# Design review: an antibody Fv against RNA polymerase subunit delta

The site on the Mycoplasmatota DNA-directed RNA polymerase subunit delta poses a problem of mixed chemistry. Its largely helical surface sets aliphatic and aromatic side chains among lysines and glutamates, so a binder must cover nonpolar patches without stranding the charges beside them.

Target sequence: MKTMVDVAIEYLNSHGQDNFENIFTAVKKEFQEKWQNEAKKNNLTMEEILVKKTGEFYKLLTVYAKFTHLGNNEWDLSYIEK

Starting Fv: VH: QVQLVQSGAEVKKPGSSVKVSCKASGGNFFDGPPSWVRQAPGQGLEWMGWIFVGINYKNYAQKFQGRVIITADESSNTAYMELNSLKSEDTAVYYCAKELIDDDDPDDDDFYYPLAIWGQGTMVTVSS VL: DIVLTQTPLSLPVSLGDQASISCRSSQSLLDSDGDTDLHWYLQKPGQSPKLLIYKVSNRASGVPDRFSGSGSGTDFTLKISRVEAEDLGVYFCSQDNYGLSTTFGAGTKLELK

A model of the two together, with the target as the first chain:
């Protein structure tokens, strides 16, 4: 099963460095149906569930050594064999 | 160990503003959202808000909406809380706090918020 | 807004007693993933709060095993099996409202008789 990290890695491998919003748009597209169902189960709007998911994804970008913050809201994969 | 060190005590007049700083040392402050929590003398804890610094993504408690501004400076590893239009009931100790990140689970961990690391607190006194 | 109600507000004890503190939520804290973000803190006099228990029953690093948390849904309990002098202070429960906000209970003061 794909994770948000897997989707972000795939996105950055194919598109190169990008800003958070563009990377997260790819993540949202992959998980939109799952997150809509989660929002319904928890009596949350889609906007509210996205607050949670935005925070979780940002934490993953900042914690995982696979990602590098280049400044000015630009992110890329850390140097690894491509 | 990450330590959070806050700016010193302040005495303010009603109607003025205060800006409290919180600097992290010994680790990464912004891998989760820094939060601000206050405690009036003899009272309980009151959450004020948090900020995800890298994307300017903020959430404030409704009670403070319009009066509080939480900011941060990544280069100095410092978070700030500014409270405007001060009243005597804003007299309190103001804490910064940070969650402990569990990096052993890379999957979509729920947005998780146990505030494990706390600053020493900053006393703000509002009096005429 | 989710309200956490703690009882008792004051809990006088002798050293060596068992102590039990209740936290009741105005609505269920069980999320659809089966997680419950209910946490416990101890604030000793003149100190910042210290995390004791997270997600109902998990002890934070360095917290002695005489502390235990339990509960589900709306009703939660912190127990101390044998109270020691360093356990005195004010205990707070908290919840994270699915990551949107944090609220705290009013606190329970654990103090000597």
């Amino acid at each position: 099963m794909k994770t948000m990290v897997d989707v972000a890695i795939e996105y950055l491998n194919s598109h190169g460095q990008d800003n958070f919003e563009n990377i997260f748009t790819a993540v949202k597209k992959e998980f939109q149906e799952k997150w809509q169902n989660e929002a319904k189960k928890n009596n949350l709007t889609m906007e509210e569930i996205l607050v949670k998911k935005t925070g979780e994804f940002y934490k993953l970008l900042t914690v995982y050594a696979k990602f590098t913050h280049l400044g000015n809201n630009e992110w890329d994969l850390s140097y690894i064999e491509k | 160990q990450v330590q959070l060190v806050q700016s010193g005590a302040e005495v303010k007049k009603p109607g003025s503003s205060v800006k409290v700083s919180c600097k992290a040392s010994g680790g990464n402050f912004f891998d989760g959202p820094p939060s601000w929590v206050r405690q009036a003398p003899g009272q309980g804890l009151e959450w004020m808000g948090w900020i995800f610094v890298g994307i300017n993504y903020k959430n404030y408690a409704q009670k403070f909406q319009g009066r509080v501004i939480i900011t941060a400076d990544e280069s100095s590893n410092t978070a700030y809380m500014e409270l405007n239009s001060l009243k005597s009931e804003d007299t309190a100790v103001y804490y910064c706090a940070k969650e402990l990140i569990d990096d052993d689970d890379p999957d979509d961990d729920d947005f998780y918020y146990p505030l494990a690391i706390w600053g020493q607190g900053t006393m703000v006194t509002v009096s005429s | 807004d989710i309200v956490l109600t703690q009882t008792p507000l004051s809990l006088p004890v002798s050293l060596g007693d068992q102590a039990s503190i209740s936290c009741r939520s105005s609505q269920s804290l069980l999320d659809s993933d089966g997680d419950t973000d209910l946490h416990w803190y101890l604030q000793k006099p003149g100190q910042s709060p210290k995390l004791l228990i997270y997600k109902v029953s998990n002890r934070a690093s360095g917290v002695p095993d005489r502390f235990s948390g339990s509960g589900s849904g709306t009703d939660f309990t912190l127990k101390i099996s044998r109270v020691e002098a360093e356990d005195l202070g004010v205990y707070f429960c908290s919840q994270d409202n699915y990551g949107l906000s944090t609220t705290f209970g009013a606190g329970t003061k654990l103090e000597l008789k």

Every binding outcome here is computed from predicted structures, and nothing is measured. Numbering is sequential along each chain and follows no antibody scheme. Binder residues are marked heavy or light, and all others belong to the target.

## 1. Heavy D31H

Heavy Asp31, in CDR-H1, only grazes Lys59, Thr62 and Val63. After D31H, the binder is predicted to hold the target more tightly than the starting Fv does, and this becomes the working design. The histidine rests against Thr62 and hydrogen-bonds to its backbone, probably fitting this spot more closely than the small, charged aspartate.

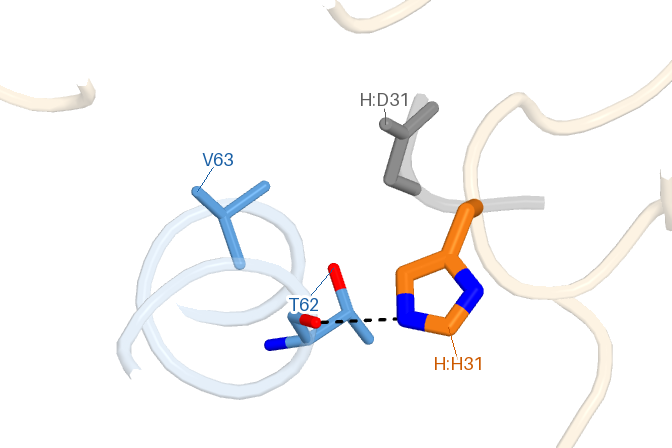
Heavy D31H, with the old side chain gray, the new one orange, and target Thr62 and Val63 blue. Each close-up shows one of several predicted models, with close polar atoms joined by dashes; only those that persist from model to model count as bonds in the text.

## 2. Heavy P106L and F111M

In the working design's CDR-H3, heavy Pro106 lies against Val63 and Tyr64, while heavy Phe111 has no consistent partner. This variant is predicted to bind about the same and is not kept. The leucine extends to Ala65 and the methionine finds no lasting contact, so the extra reach brings no evident net benefit.

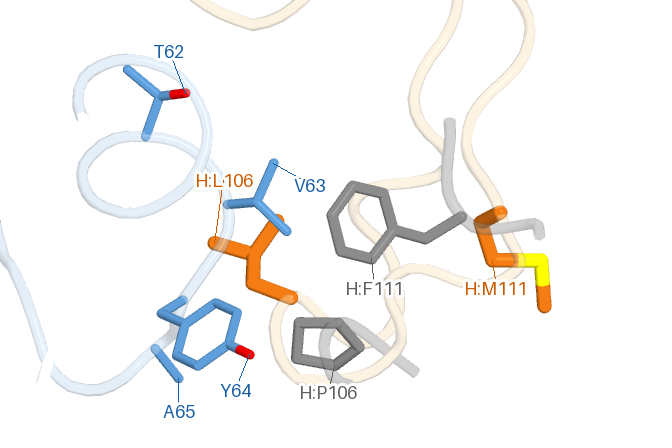
Heavy P106L and F111M near target Thr62, Val63, Tyr64 and Ala65, with the old binder laid onto the new pose.

## 3. Heavy F30I and D103E

Heavy Phe30 touches Thr62, His69 and Trp75, and its backbone hydrogen-bonds to Tyr58. Heavy Asp103 makes no regular contact. Predicted binding strength persists, and the working design stands. Isoleucine keeps only the backbone bond and glutamate adds no contact, suggesting that the ring's packing is dispensable.

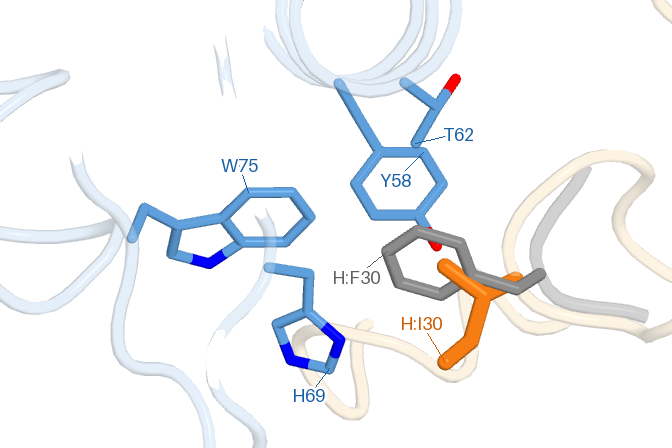
Heavy F30I with target Tyr58, Thr62, His69 and Trp75.

## 4. Heavy I55L and light L100R

Heavy Ile55, in CDR-H2, sits against Phe20 and Tyr58, and light Leu100, in CDR-L3, against Glu48 and Val51. After these changes, the binder is predicted to hold on far more loosely than the working design. No reliable pose emerges, so new contacts cannot be read. Either altered branching beside the aromatic rings or a bulky charge beside Val51 could be responsible.

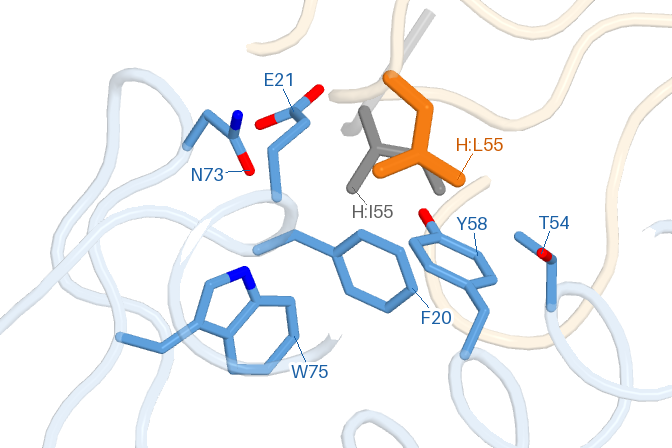
Heavy I55L with target Phe20, Glu21, Thr54, Tyr58, Asn73 and Trp75.

## 5. Light L30N and L100S

Light Leu30, in CDR-L1, has no settled contact, while light Leu100 covers Glu48 and Val51. This variant is predicted to bind worse. The asparagine brushes Asn42, and the serine retains Val51 but loses Glu48. Reduced nonpolar coverage is a plausible cause, though L30N may also disturb its loop.

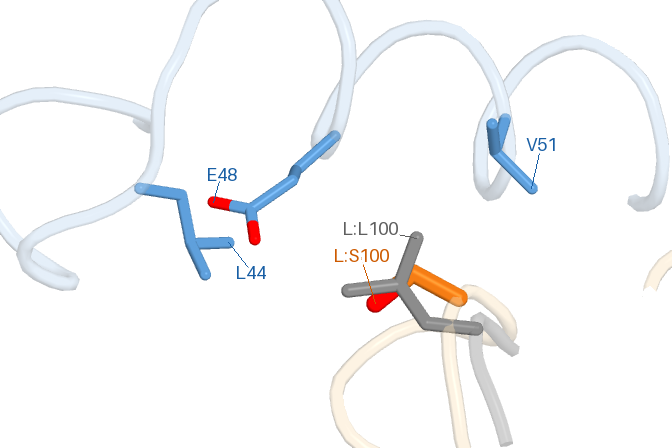
Light L100S with target Leu44, Glu48 and Val51.

## 6. Heavy H31S and P33F, light D31S

Heavy His31 engages Thr62, heavy Pro33 leans on Tyr58, and light Asp31 skims Asn42 and Lys52. Computed binding strength shrinks sharply. Heavy Ser31 hardly reaches Thr62, heavy Phe33 meets Lys59, and light Ser31 has no stable partner. The pose shifts, with heavy Phe30 losing its packing as heavy Phe52 gains Thr54. A reshaped CDR-H1 may explain the loss.

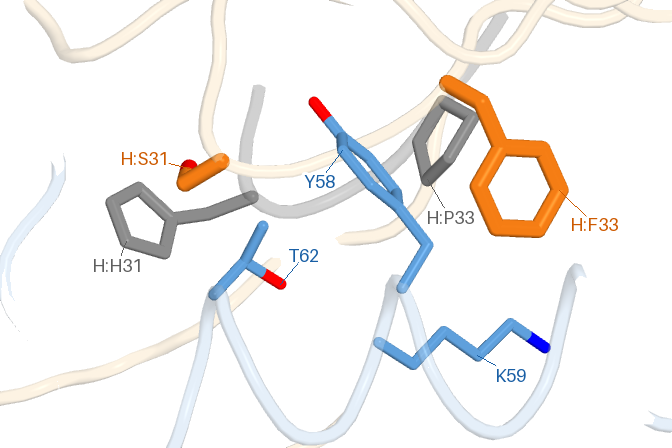
Heavy H31S and P33F with target Tyr58, Lys59 and Thr62.

## 7. Heavy V53M, light D33N and L100K

Heavy Val53 grazes Tyr58. Light Asp33 forms a salt bridge with Lys52 near the like-charged Glu38 and Glu56, and light Leu100 covers Glu48 and Val51. After these changes, the modelled hold is far looser. The methionine backbone bonds to Tyr58, the asparagine bonds to Glu56, and the lysine pairs with Glu48. These polar gains apparently cannot replace the leucine's packing and the original salt bridge.

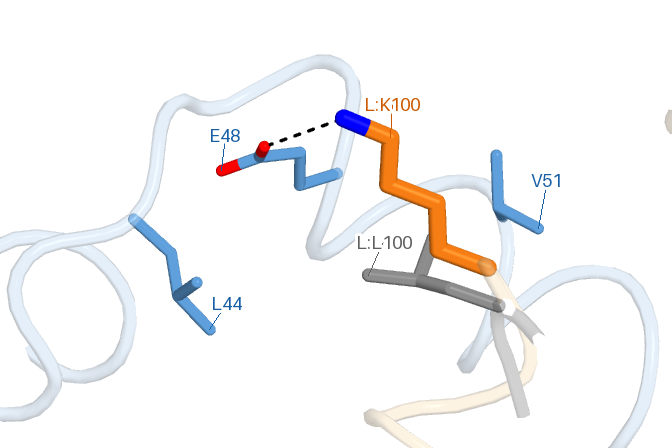
Light L100K with target Leu44, Glu48 and Val51.

## 8. Heavy F30I, Y57W and D104E

Heavy Phe30 contacts Tyr58, Thr62, His69 and Trp75, heavy Tyr57 touches Thr54, and heavy Asp104 has no regular partner. This variant is expected to bind about the same and is set aside. Isoleucine keeps the Tyr58 backbone bond and His69, while glutamate stays unengaged. The new tryptophan adds Val51 as heavy Trp50 loses it, perhaps an even exchange.

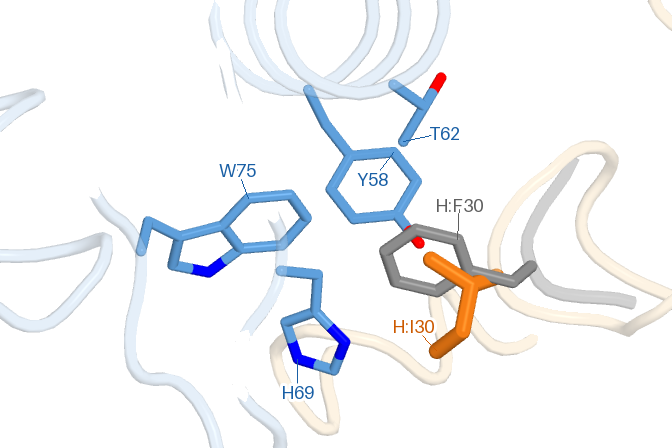
Heavy F30I with target Tyr58, Thr62, His69 and Trp75.

## 9. Heavy P106L and Y113F

Heavy Pro106 rests on Val63 and Tyr64, and heavy Tyr113 makes no lasting contact. Predicted binding strength grows, and both changes enter the working design. The leucine adds Lys59, which the phenylalanine just brushes. Nearby, heavy Ile101 gains Lys59 as heavy Tyr112 releases it, heavy Asp103 gains Val63, and heavy Phe111 gains Glu56. CDR-H3 seems to settle better as a whole. Since P106L gives no gain alongside F111M, it cannot take sole credit.

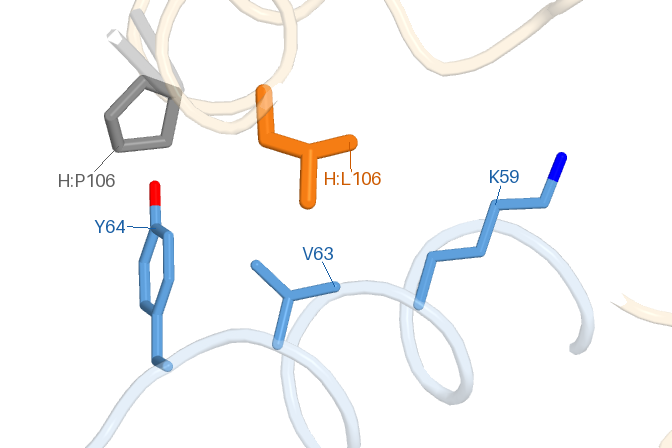
Heavy P106L near target Lys59, Val63 and Tyr64, with the old binder laid onto the new pose.

## 10. Heavy F111W and F113Y, light S32D

Heavy Phe111 touches Glu56 and Leu60 and bonds through its backbone to Lys59, which heavy Phe113 skims. Light Ser32 hydrogen-bonds to Asn42 through backbone and side chain. After these changes, the predicted hold is looser. The tryptophan moves to Val63, and the tyrosine disengages. The aspartate keeps a bond to Asn42 and pairs with Lys41, but presses against Glu38. Charge repulsion and a disturbed CDR-H3 are both plausible costs.

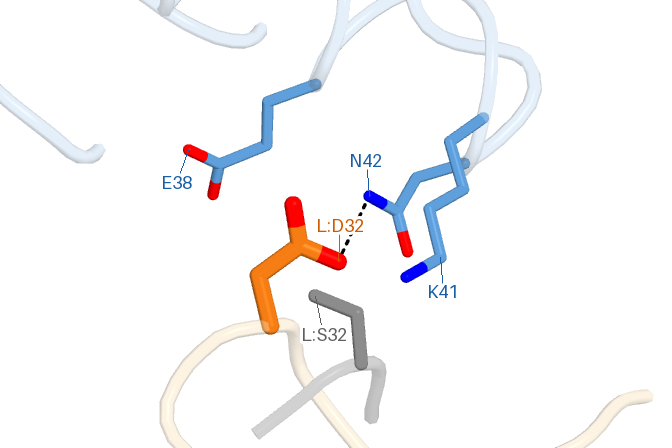
Light S32D with target Glu38, Lys41 and Asn42.

## 11. Heavy Y112L, light S32P and Y98F

Heavy Tyr112 lies along Lys52 and Glu56, hydrogen-bonding to the latter. Light Ser32 and light Tyr98 bond to Asn42, and that tyrosine also touches Leu44 and Lys52. This variant is predicted to bind far worse. The leucine moves to Lys59, the proline touches Glu38, Asn42, Leu44 and Lys52, and the phenylalanine keeps the ring contacts. Each change removes a hydroxyl, and packing probably cannot replace the lost hydrogen bonds. CDR-H3 also sheds contacts with Lys59 and Val63.

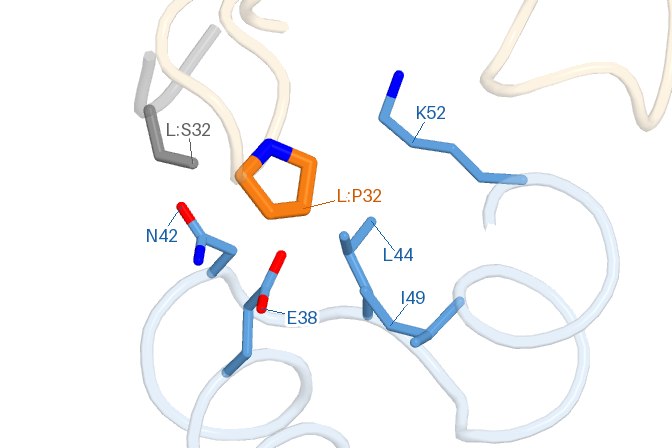
Light S32P with target Glu38, Asn42, Leu44, Ile49 and Lys52.

## 12. Heavy V53P and E99Y

Heavy Val53 lightly touches Tyr58, and heavy Glu99 forms a salt bridge with Lys59. Modelled binding strength shrinks. The proline gains a backbone bond to Tyr58 as heavy Gly54 loses its own, while the tyrosine scarcely reaches Lys59. Removing that lysine's countercharge is the likeliest cost, though it is not isolated.

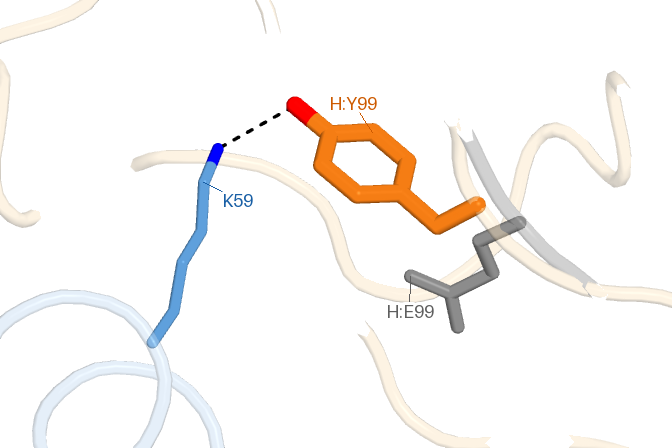
Heavy E99Y with target Lys59.

## 13. Heavy F30H and D107L

Heavy Phe30 contacts Tyr58, Thr62, His69 and Trp75, and heavy Asp107 hydrogen-bonds to Tyr64. After these changes, the binder is predicted to hold on about as tightly, so neither is kept. Histidine retains Tyr58 and Thr62, and leucine trades the hydrogen bond for packing against Val63 and Tyr64. Gains and losses appear to balance.

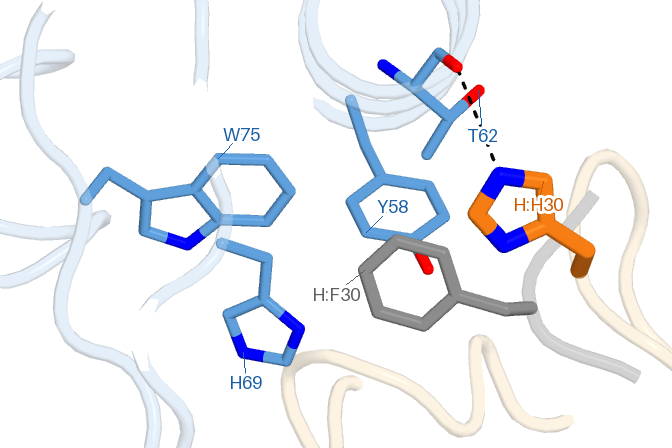
Heavy F30H with target Tyr58, Thr62, His69 and Trp75.

## 14. Heavy H31P, F52L and D103E

Heavy His31 bonds to the Thr62 backbone, heavy Phe52 covers Gly55 and Tyr58, and heavy Asp103 touches Val63. This variant is predicted to bind better and becomes the working design. Proline lies against Thr62 and Val63, leucine against Thr54 and Tyr58, and glutamate against Val63 and Tyr64. Heavy Ile55 gains Asn73 and heavy Leu106 gains Leu60, while heavy Phe30 leaves His69 and Trp75. Broader packing from the changes together may outweigh the histidine's lost bond.

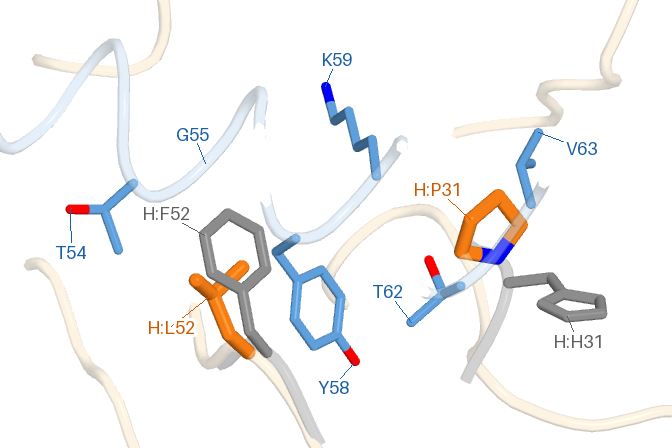
Heavy H31P and F52L with target Thr54, Gly55, Tyr58, Lys59, Thr62 and Val63.

## 15. Heavy P31F

Heavy Pro31 sits against Thr62 and Val63. For the P31F variant, predicted binding strength shrinks. Phenylalanine touches the same residues, so its own contacts do not explain the result. Its bulk may displace neighbours: heavy Phe30 returns to His69 and Trp75, heavy Val53 loses its backbone bond to Tyr58, and heavy Ile55 loses Asn73.

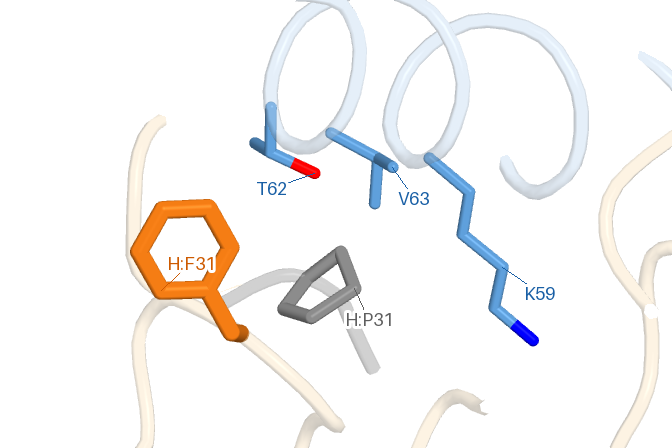
Heavy P31F with target Lys59, Thr62 and Val63.

## 16. Heavy L52F, L106V and Y112A

Heavy Leu52 touches Thr54 and Tyr58, and heavy Leu106 spans Lys59, Leu60, Val63 and Tyr64. Heavy Tyr112 bonds to Glu56 and the Lys52 backbone. This variant is expected to bind worse. Phenylalanine covers Gly55 and Tyr58, valine reaches only Val63, and alanine offers just a backbone bond to Lys59. Heavy Asp107 also loses its bonds to Tyr64. The shorter CDR-H3 side chains probably give up too much contact.

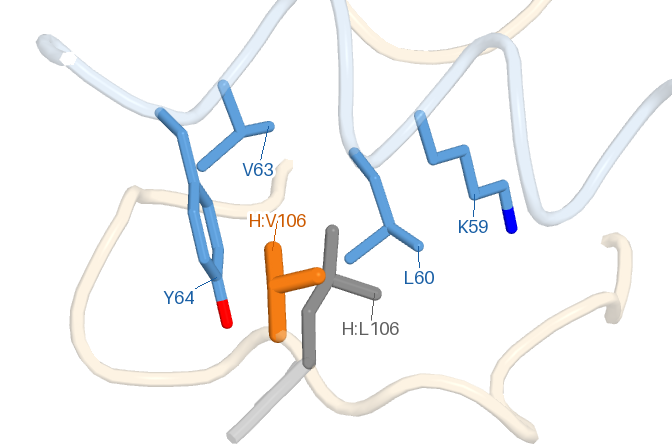
Heavy L106V with target Lys59, Leu60, Val63 and Tyr64.

## 17. Heavy G32K and N59R, light L100D

Heavy Gly32 has no consistent contact, heavy Asn59 brushes Val51, and light Leu100 covers Glu48 and Val51. After these changes, the predicted hold is far looser. The pose is too uncertain to assign contacts. Aspartate could repel Glu48, and the long basic side chains could crowd their loops.

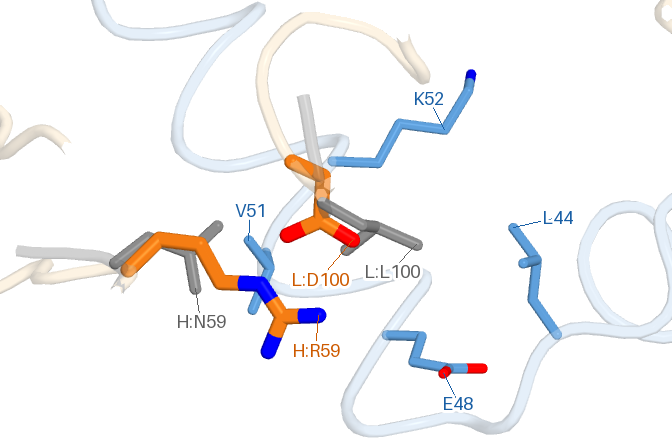
Light L100D and heavy N59R near target Leu44, Glu48, Val51 and Lys52, with the variant laid onto the earlier design's pose.

## The resulting design

Variant 14 is the best overall, carrying heavy D31P, F52L, D103E, P106L and Y113F with an unchanged light chain. It is predicted to bind far better than the starting Fv, and its interface is modelled with confidence.

Final Fv: VH: QVQLVQSGAEVKKPGSSVKVSCKASGGNFFPGPPSWVRQAPGQGLEWMGWILVGINYKNYAQKFQGRVIITADESSNTAYMELNSLKSEDTAVYYCAKELIDEDDLDDDDFYFPLAIWGQGTMVTVSS VL: DIVLTQTPLSLPVSLGDQASISCRSSQSLLDSDGDTDLHWYLQKPGQSPKLLIYKVSNRASGVPDRFSGSGSGTDFTLKISRVEAEDLGVYFCSQDNYGLSTTFGAGTKLELK

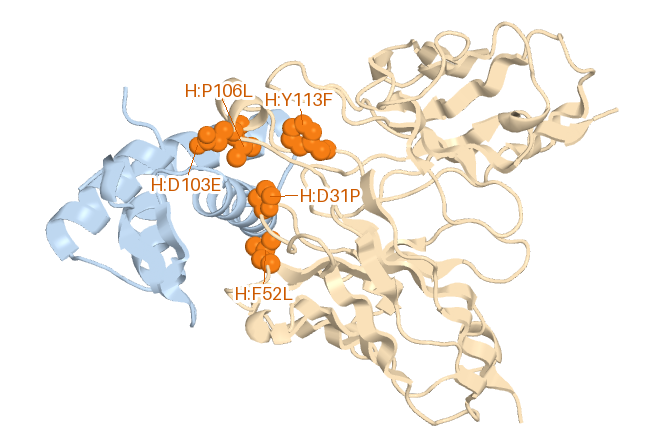
The final complex, with the target pale blue, the binder pale orange, and side chains that differ from the start as orange spheres.

## What this target wants

The predictions favor well-fitted nonpolar side chains along the target from Thr54 to Tyr64. Heavy Leu52 and heavy Ile55 meet Tyr58, while heavy Leu106 reaches from Lys59 to Tyr64. Only heavy position 31, facing Thr62, is tested alone: histidine outperforms aspartate, and compact proline outperforms phenylalanine. The other preferences are inferred from combined changes. Heavy position 30 appears tolerant, accepting isoleucine or histidine.

Around that packing, the predictions favor specific polar partners: an acid at heavy 99 for Lys59, tyrosine at heavy 112 for Lys52 and Glu56, and hydroxyl-bearing light Ser32 and light Tyr98 for Asn42.

They also favor keeping leucine at light 100 against Glu48 and Val51, since every variant with a polar or charged replacement fares worse. On this evidence, avoid phenylalanine at heavy 31, shorter side chains at heavy 106 and 112, and trading established packing or hydrogen bonds for a new salt bridge.